Side-chain requirements of a minibinder against an Ap4A hydrolase

The surface covered by the binder is formed mainly by the target's C-terminal helix, together with part of a second helix and a nearby loop. The target is a diadenosine tetraphosphate (Ap4A) hydrolase of the HIT family from Gammaproteobacteria, and the 94-residue minibinder meets it with a loop and three strands.

Target sequence: MKSTVDSRLEADSHALFDWKNCHLRLHKNASLPWLIIIPHTDEIEFCDLNHQLQREITAISHVIGRHFKSACGAEKINFAAIGNVVQQLHIHVIGRHRNDPLWPDVVWGNVLPDQTYHPDKLTAISATFKNLLATES

Starting binder sequence: MEKTEEELEKELEEKLKKILKAIEKNEDVEEVAKELAKIFKEYLKAKGDKSPSGIEYLRFKIRGNIVILGGTLIKNKKGEPVVNFAIVIYPEEN

The two are predicted to dock like this:
Amino acid sequence: MKSTVDSRLEADSHALFDWKNCHLRLHKNASLPWLIIIPHTDEIEFCDLNHQLQREITAISHVIGRHFKSACGAEKINFAAIGNVVQQLHIHVIGRHRNDPLWPDVVWGNVLPDQTYHPDKLTAISATFKNLLATES
Amino acid sequence: MEKTEEELEKELEEKLKKILKAIEKNEDVEEVAKELAKIFKEYLKAKGDKSPSGIEYLRFKIRGNIVILGGTLIKNKKGEPVVNFAIVIYPEEN
């Protein structure tokens, strides 16, 4: 049975699909390219994961980060696991560029414009990202 | 640009109609899917992706179904742009 996603992570993101041993979710705020990888584990730290699960996370982030750079205009990728409030291990992959709303600040502790995704867009995003991972893996 | 987005959308709809018929008949869709991919590549190039997701989509209503065509440009092994896409089909029932 897959691990349960913390309700606060569910509140801030849309489910896309599971890929291997990870939930893949899209942050609800549509003003930045922003995915969240949540491994199926009770461990709360990336450093405590076995190497296979660490490699699965980095493989997903490779595909997504390159997509953000090539298709979303990202100049930088932020790759982070914080976890000070929501302790469940979740890895952010965020596309950033010098004209985005928060540049050069990090997204934590700052307010983004109120932008959201249309349901049809979410359907397309979910299906297309799944194919993108399948093609590039 | 020689073709408008509207013209490309109409061409995509026609190819999707053929694909749906072929799927319903359990027939090969390879050639029509290649044609769809060529048109969708032109559409994505013309559209320019302004969405943070880097994924664009079109919605069609075909024979009582909702058809979502989603996609993005990627590079093949030769570094040439190609489309990675998905078609999602479901009954019109909200």

All structures and binding outcomes here are computational estimates, and none has been measured. Each variant is compared with the parent sequence, the best design up to that point. Mutated positions belong to the binder, and the residues they contact belong to the target.

The first variant, Y57F, removes the hydroxyl from a strand tyrosine lying against target D120, K121 and A124. Predicted binding drops. Phenylalanine keeps these neighbours, although binder P52 loses contact with L32. The hydroxyl may suit this charged patch better than a bare ring.

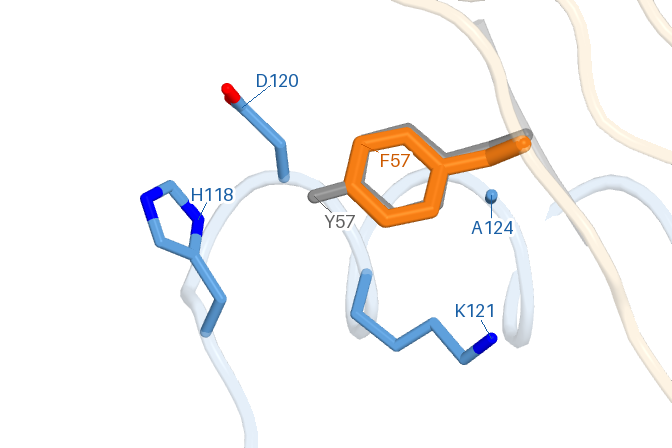
Y57F beside target D120, K121 and A124, with the old side chain gray, the new one orange and target residues blue. Here and below, any dashes link polar atoms that lie close in one sampled model; the discussion ignores those that don't recur across predictions.

The next variant combines I55T, E56M and A86Q. Loop residue I55 rests on target A124, I125, T128 and F129, while E56 grazes K121 and A86 meets A127. The predicted loss in affinity is large, and no reliable complex emerges. Threonine would cover the hydrophobic patch poorly and glutamine could crowd the helix, but their effects cannot be separated.

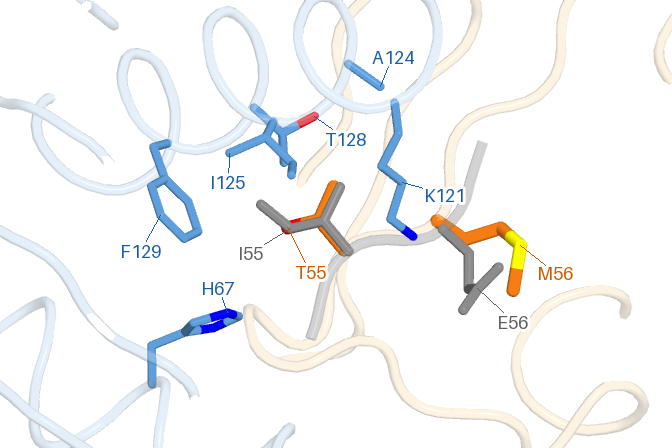
I55T and E56M in the parent's pose, near target K121, I125 and F129.

P52E replaces a loop proline that touches target A30, S31 and L32. This improves the modelled grip, and the mutation is carried forward. Glutamate retains only A30, so the contacts do not explain the gain; releasing the proline's backbone constraint may help the loop settle.

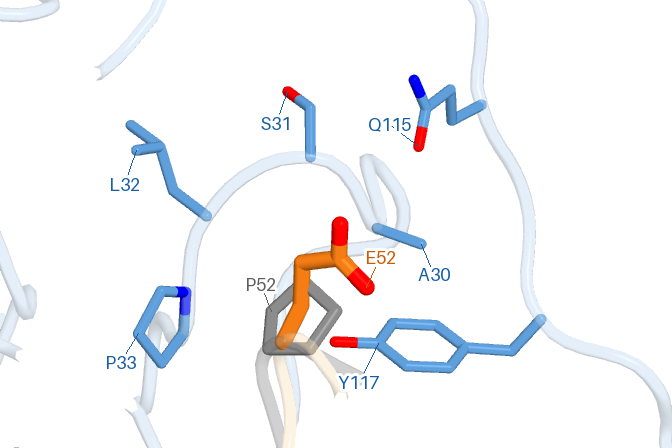
P52E beside target A30, S31 and L32.

N84V alters a third-strand asparagine that lies against target N131 and L132 and hydrogen-bonds to T135. It should make binding much weaker, and the binder cannot be placed reliably. Valine cannot form that side-chain bond, which may matter in this parent.

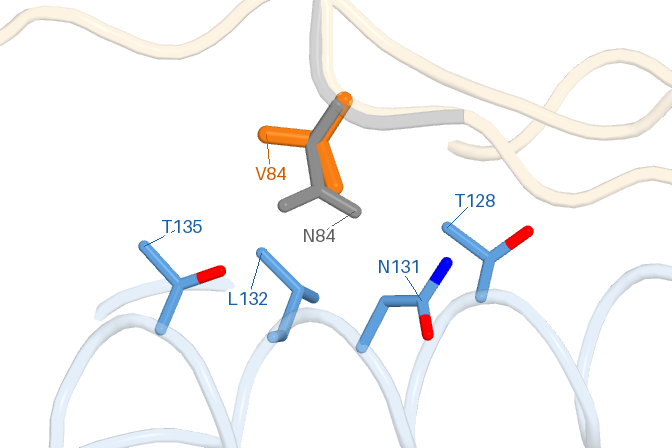
N84V in the parent's pose, near target N131, L132 and T135.

N84V is then joined by I19V and S51D. Helix residue I19 has no stable target contact, and loop residue S51 hydrogen-bonds to target K121. Predicted binding falls sharply, again without a dependable complex. Since N84V alone does the same, little is learned about its companions.

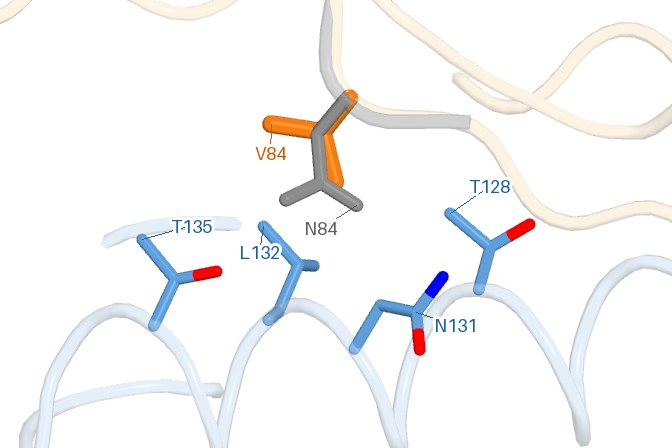
N84V overlaid on the parent complex at target T128, N131, L132 and T135.

E52D, S53G and A86D change the contacts with target A30, I125 and A127, respectively; the S53 backbone also bonds to H67. The variant is expected to lose much affinity, and its placement is uncertain. Glycine may loosen the loop, and aspartate puts a charge against a nonpolar alanine, but neither is tested alone.

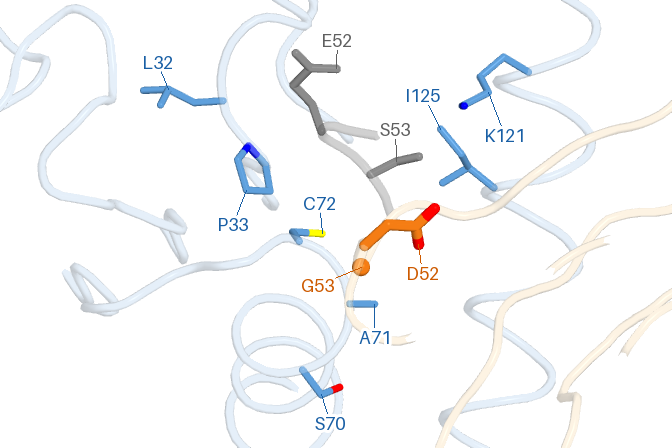
S53G and E52D in the parent's pose, near target L32, P33 and I125.

K50M and I68N replace a loop lysine touching target A71 and C72 and a second-strand isoleucine resting on D120, T123 and A124. The pair greatly loosens the predicted grip, leaving no credible binding mode. Loss of the isoleucine's nonpolar cover is one plausible cause.

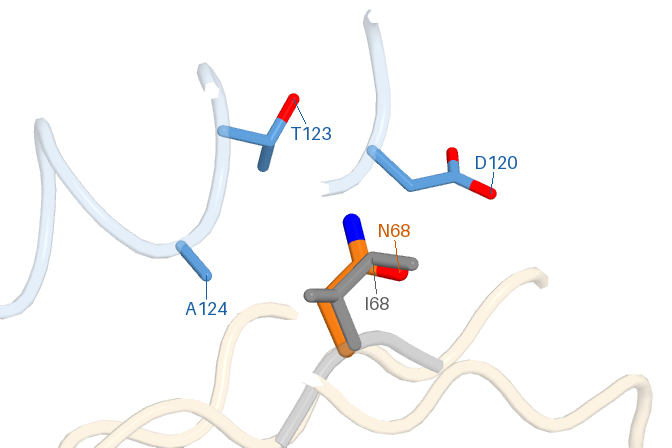
I68N in the parent's pose, facing target D120, T123 and A124.

S53M lengthens the loop serine that sits against target I125 and bonds through its backbone to H67. On this parent it should weaken binding greatly. No trustworthy complex is obtained, so there are no new contacts to explain the loss.

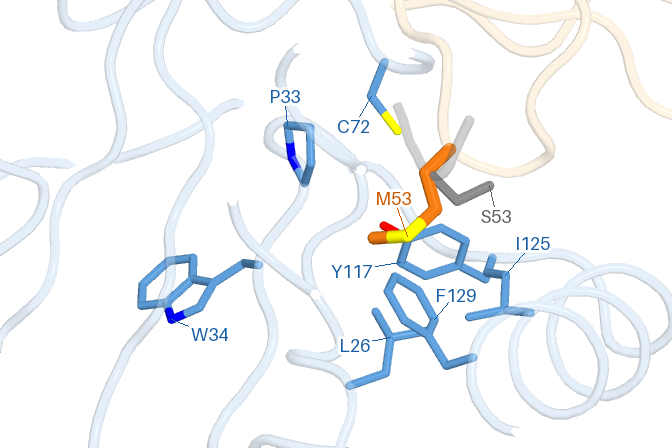
S53M among target L26, P33, Y117, I125 and F129.

I68H, G70S and F85H all fall in the strands. I68 covers target D120, T123 and A124, G70 brushes A124 and T128, and the F85 backbone bonds to N131. Computed binding drops steeply, with no well-defined complex. Position 68 again becomes more polar, although crowding at 70 or a disturbed binder fold could also be responsible.

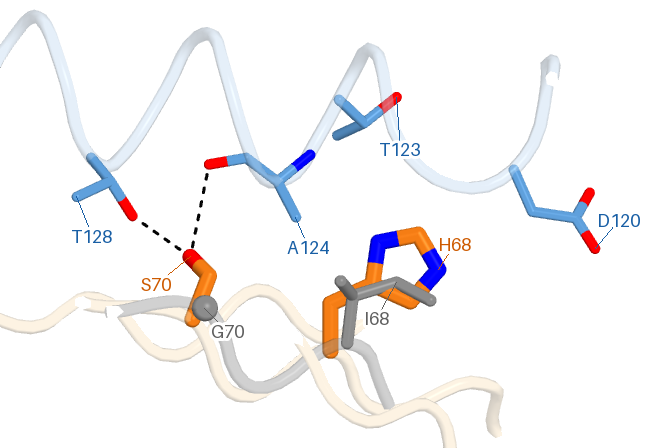
I68H and G70S opposite target D120, T123, A124 and T128.

D49N neutralizes a loop aspartate with no persistent target contact. The model shows a loss in affinity relative to the parent sequence. Asparagine now touches target A71, which does not account for the decline and shows that an added contact need not help.

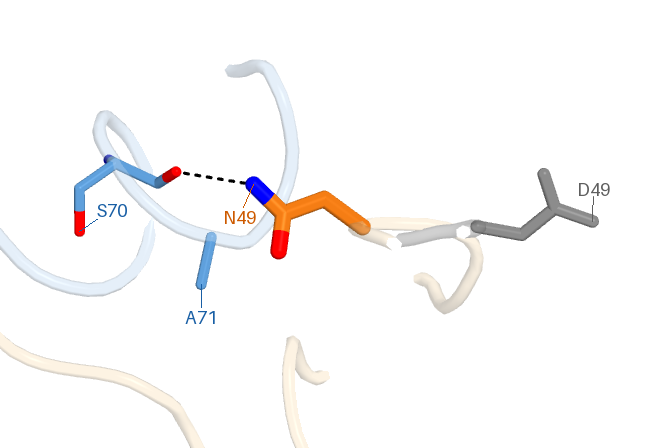
D49N near target S70 and A71, with the parent binder overlaid on the variant's pose.

E52I and N84F put hydrophobic side chains at the contact with target A30 and at the site formed by N131, L132 and T135. The predicted grip loosens greatly, and no convincing arrangement is found. Phenylalanine may be too bulky for the helix surface, though either mutation could be at fault.

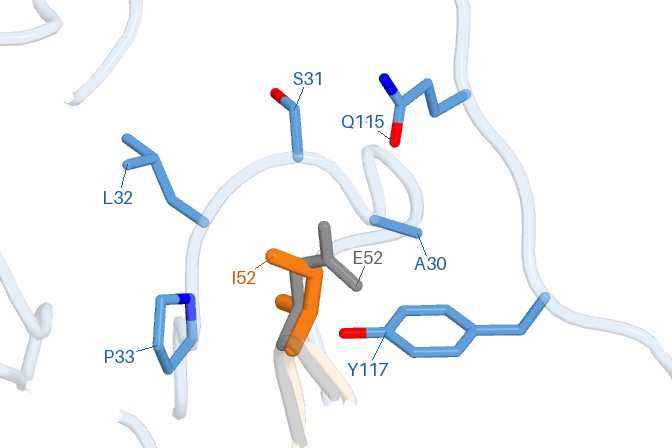
E52I beside target A30, S31, L32 and P33.

S53Q offers a long polar side chain in place of the serine next to target I125 and H67. Binding should become much weaker. Yet glutamine reaches L26, P33 and Y117 and hydrogen-bonds to Y117 and the L32 backbone, while binder E52 gains contacts with Y117 and K121. Burying an amide in this largely hydrophobic pocket may cost more than those bonds return.

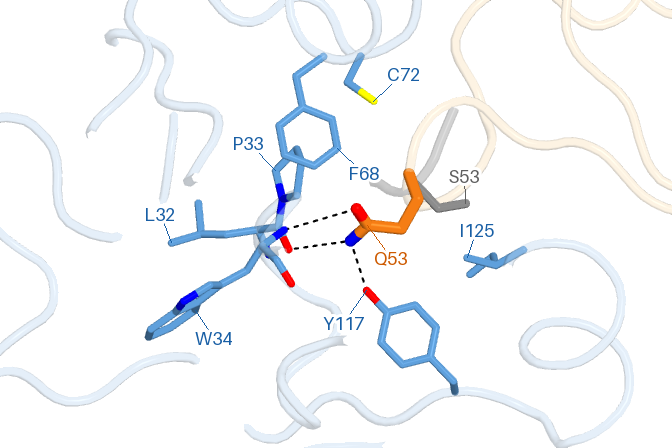
S53Q among target L32, P33, Y117 and I125.

S51D and S53M are next combined, changing the serine bonded to target K121 and the serine against I125. Predicted binding rises, and both mutations enter the parent sequence. D51 forms a salt bridge with K121, and M53 fills a pocket lined by L26, P33, L35, F68, Y117 and I125 while keeping the backbone bond to H67. Binder N84 also gains a bond to the N131 backbone. Because S53M alone fares badly, the salt bridge may hold the loop where methionine can enter the pocket.

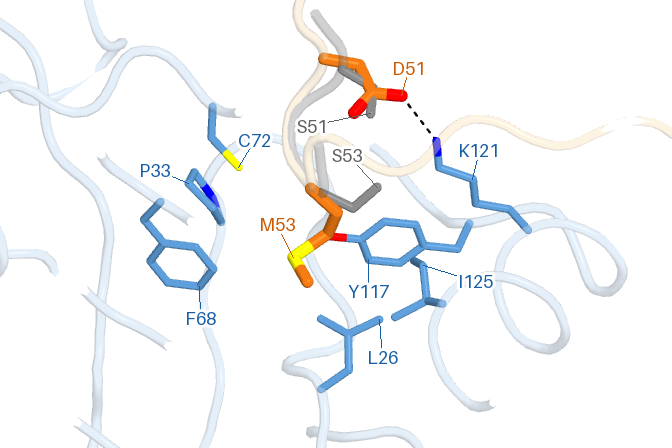
S53M and S51D with target L26, P33, F68, Y117, K121 and I125.

I55Y, V88A and Y90K alter the isoleucine over target A124, I125, T128 and F129, a strand valine on T123, and a tyrosine just reaching D120. A large loss in affinity is predicted. Y55 trades A124 for H67, A88 hardly reaches T123, and K90 makes no lasting contact. Binder N84 shifts its backbone partners from N131 and L132 to T128. The larger ring may displace the sheet, but the mutations are not separated.

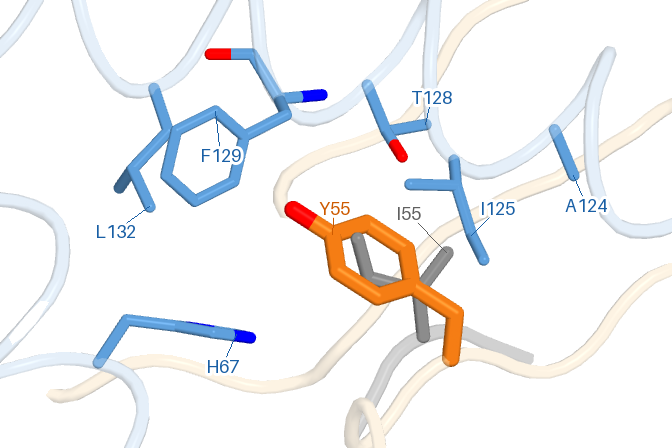
I55Y against target H67, I125, T128 and F129.

N84V is applied to the updated parent, where the asparagine bonds to target T135 and the backbones of N131 and L132. It greatly loosens the modelled grip, and the binder's position is unresolved. The loop mutations apparently do not offset the loss of these bonds.

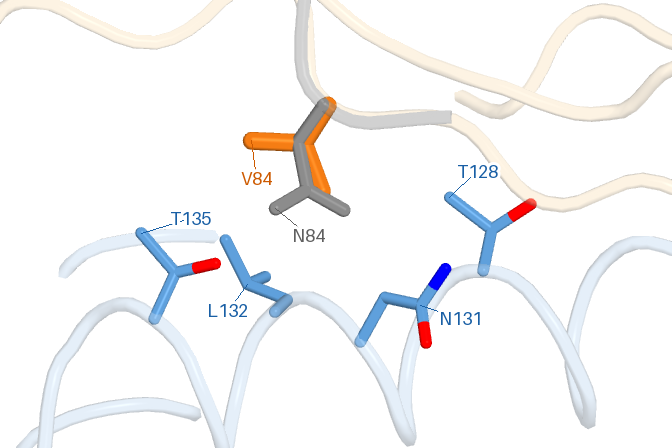
N84V laid onto the parent's pose beside target N131, L132 and T135.

D51F, N84Q and A86W enlarge the residues that pair with target K121, bond around N131 and T135, and touch A127. Binding should be far weaker, and no reliable complex results. The salt bridge is necessarily lost, and tryptophan may not fit where alanine sits, but individual contributions are unknown.

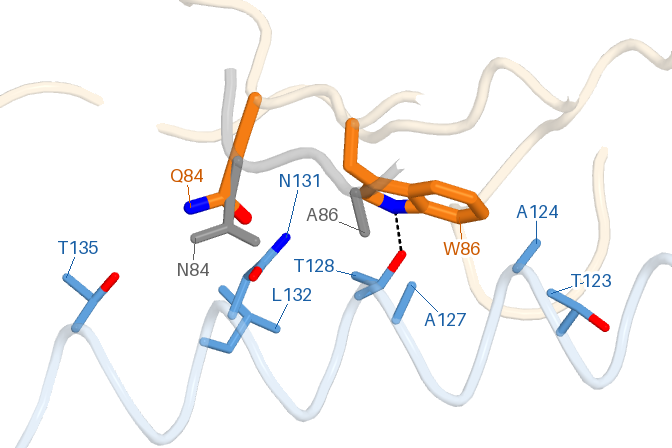
A86W and N84Q along target A127, N131, L132 and T135.

A33E, K47L and N84V combine changes at two second-helix positions, neither in steady contact with the target, with replacement of the asparagine bonded to target N131, L132 and T135. Predicted binding rises, and all three are retained. V84 lies against those same residues, while E33 and L47 stay off the interface. Since N84V alone is unfavorable on this parent, one or both helix mutations make the difference, perhaps by stabilizing the binder's fold; the contacts do not reveal how.

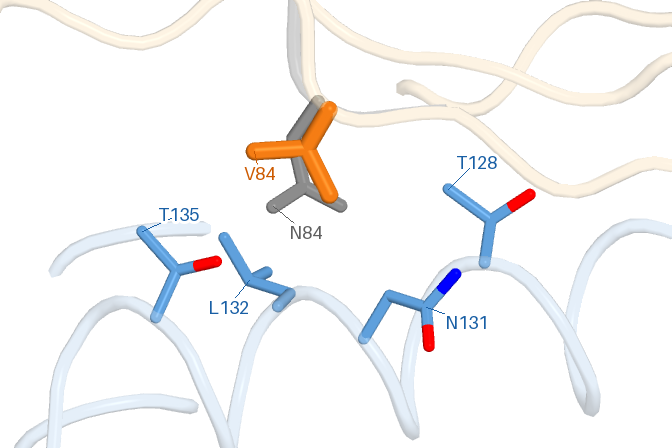
N84V against target N131, L132 and T135.

This variant is the best overall. It carries A33E, K47L, S51D, P52E, S53M and N84V, forms a confidently modelled interface, and is predicted to bind far better than the starting design.

Final binder sequence: MEKTEEELEKELEEKLKKILKAIEKNEDVEEVEKELAKIFKEYLKALGDKDEMGIEYLRFKIRGNIVILGGTLIKNKKGEPVVVFAIVIYPEEN

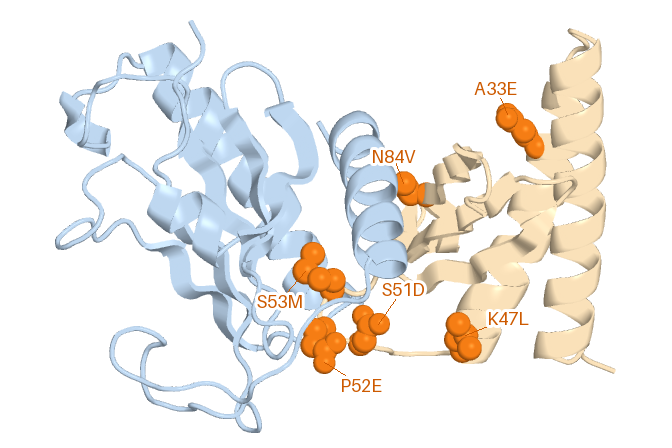
The final complex, with the target pale blue, the binder pale orange and side chains that differ from the start as orange spheres.

The predictions favor a binder that combines hydrophobic packing with complementary charges. In the binder's loop, methionine at 53 fills the target pocket around L26, F68 and Y117, provided aspartate at 51 is present to pair with K121. Glutamate is preferred to proline at 52, and aspartate to asparagine at 49. Along the target helix, the favored design keeps I55 over I125 and F129, tyrosine at 57, R59 paired with D120, and nonpolar I68 and V88 near T123. Small G70 and A86 sit close to the helix, and binder backbone bonds to H67, K121, T128 and N131 support the fit.

The predictions disfavor glutamine at 53 and, less certainly because other mutations accompany them, polar residues at 68, replacements for I55, and larger side chains at 70, 84 or 86. Position 84 depends on context: valine is favored only alongside A33E and K47L, and asparagine is otherwise preferred. For this target, a mutation that looks unfavorable alone can belong to the best predicted combination.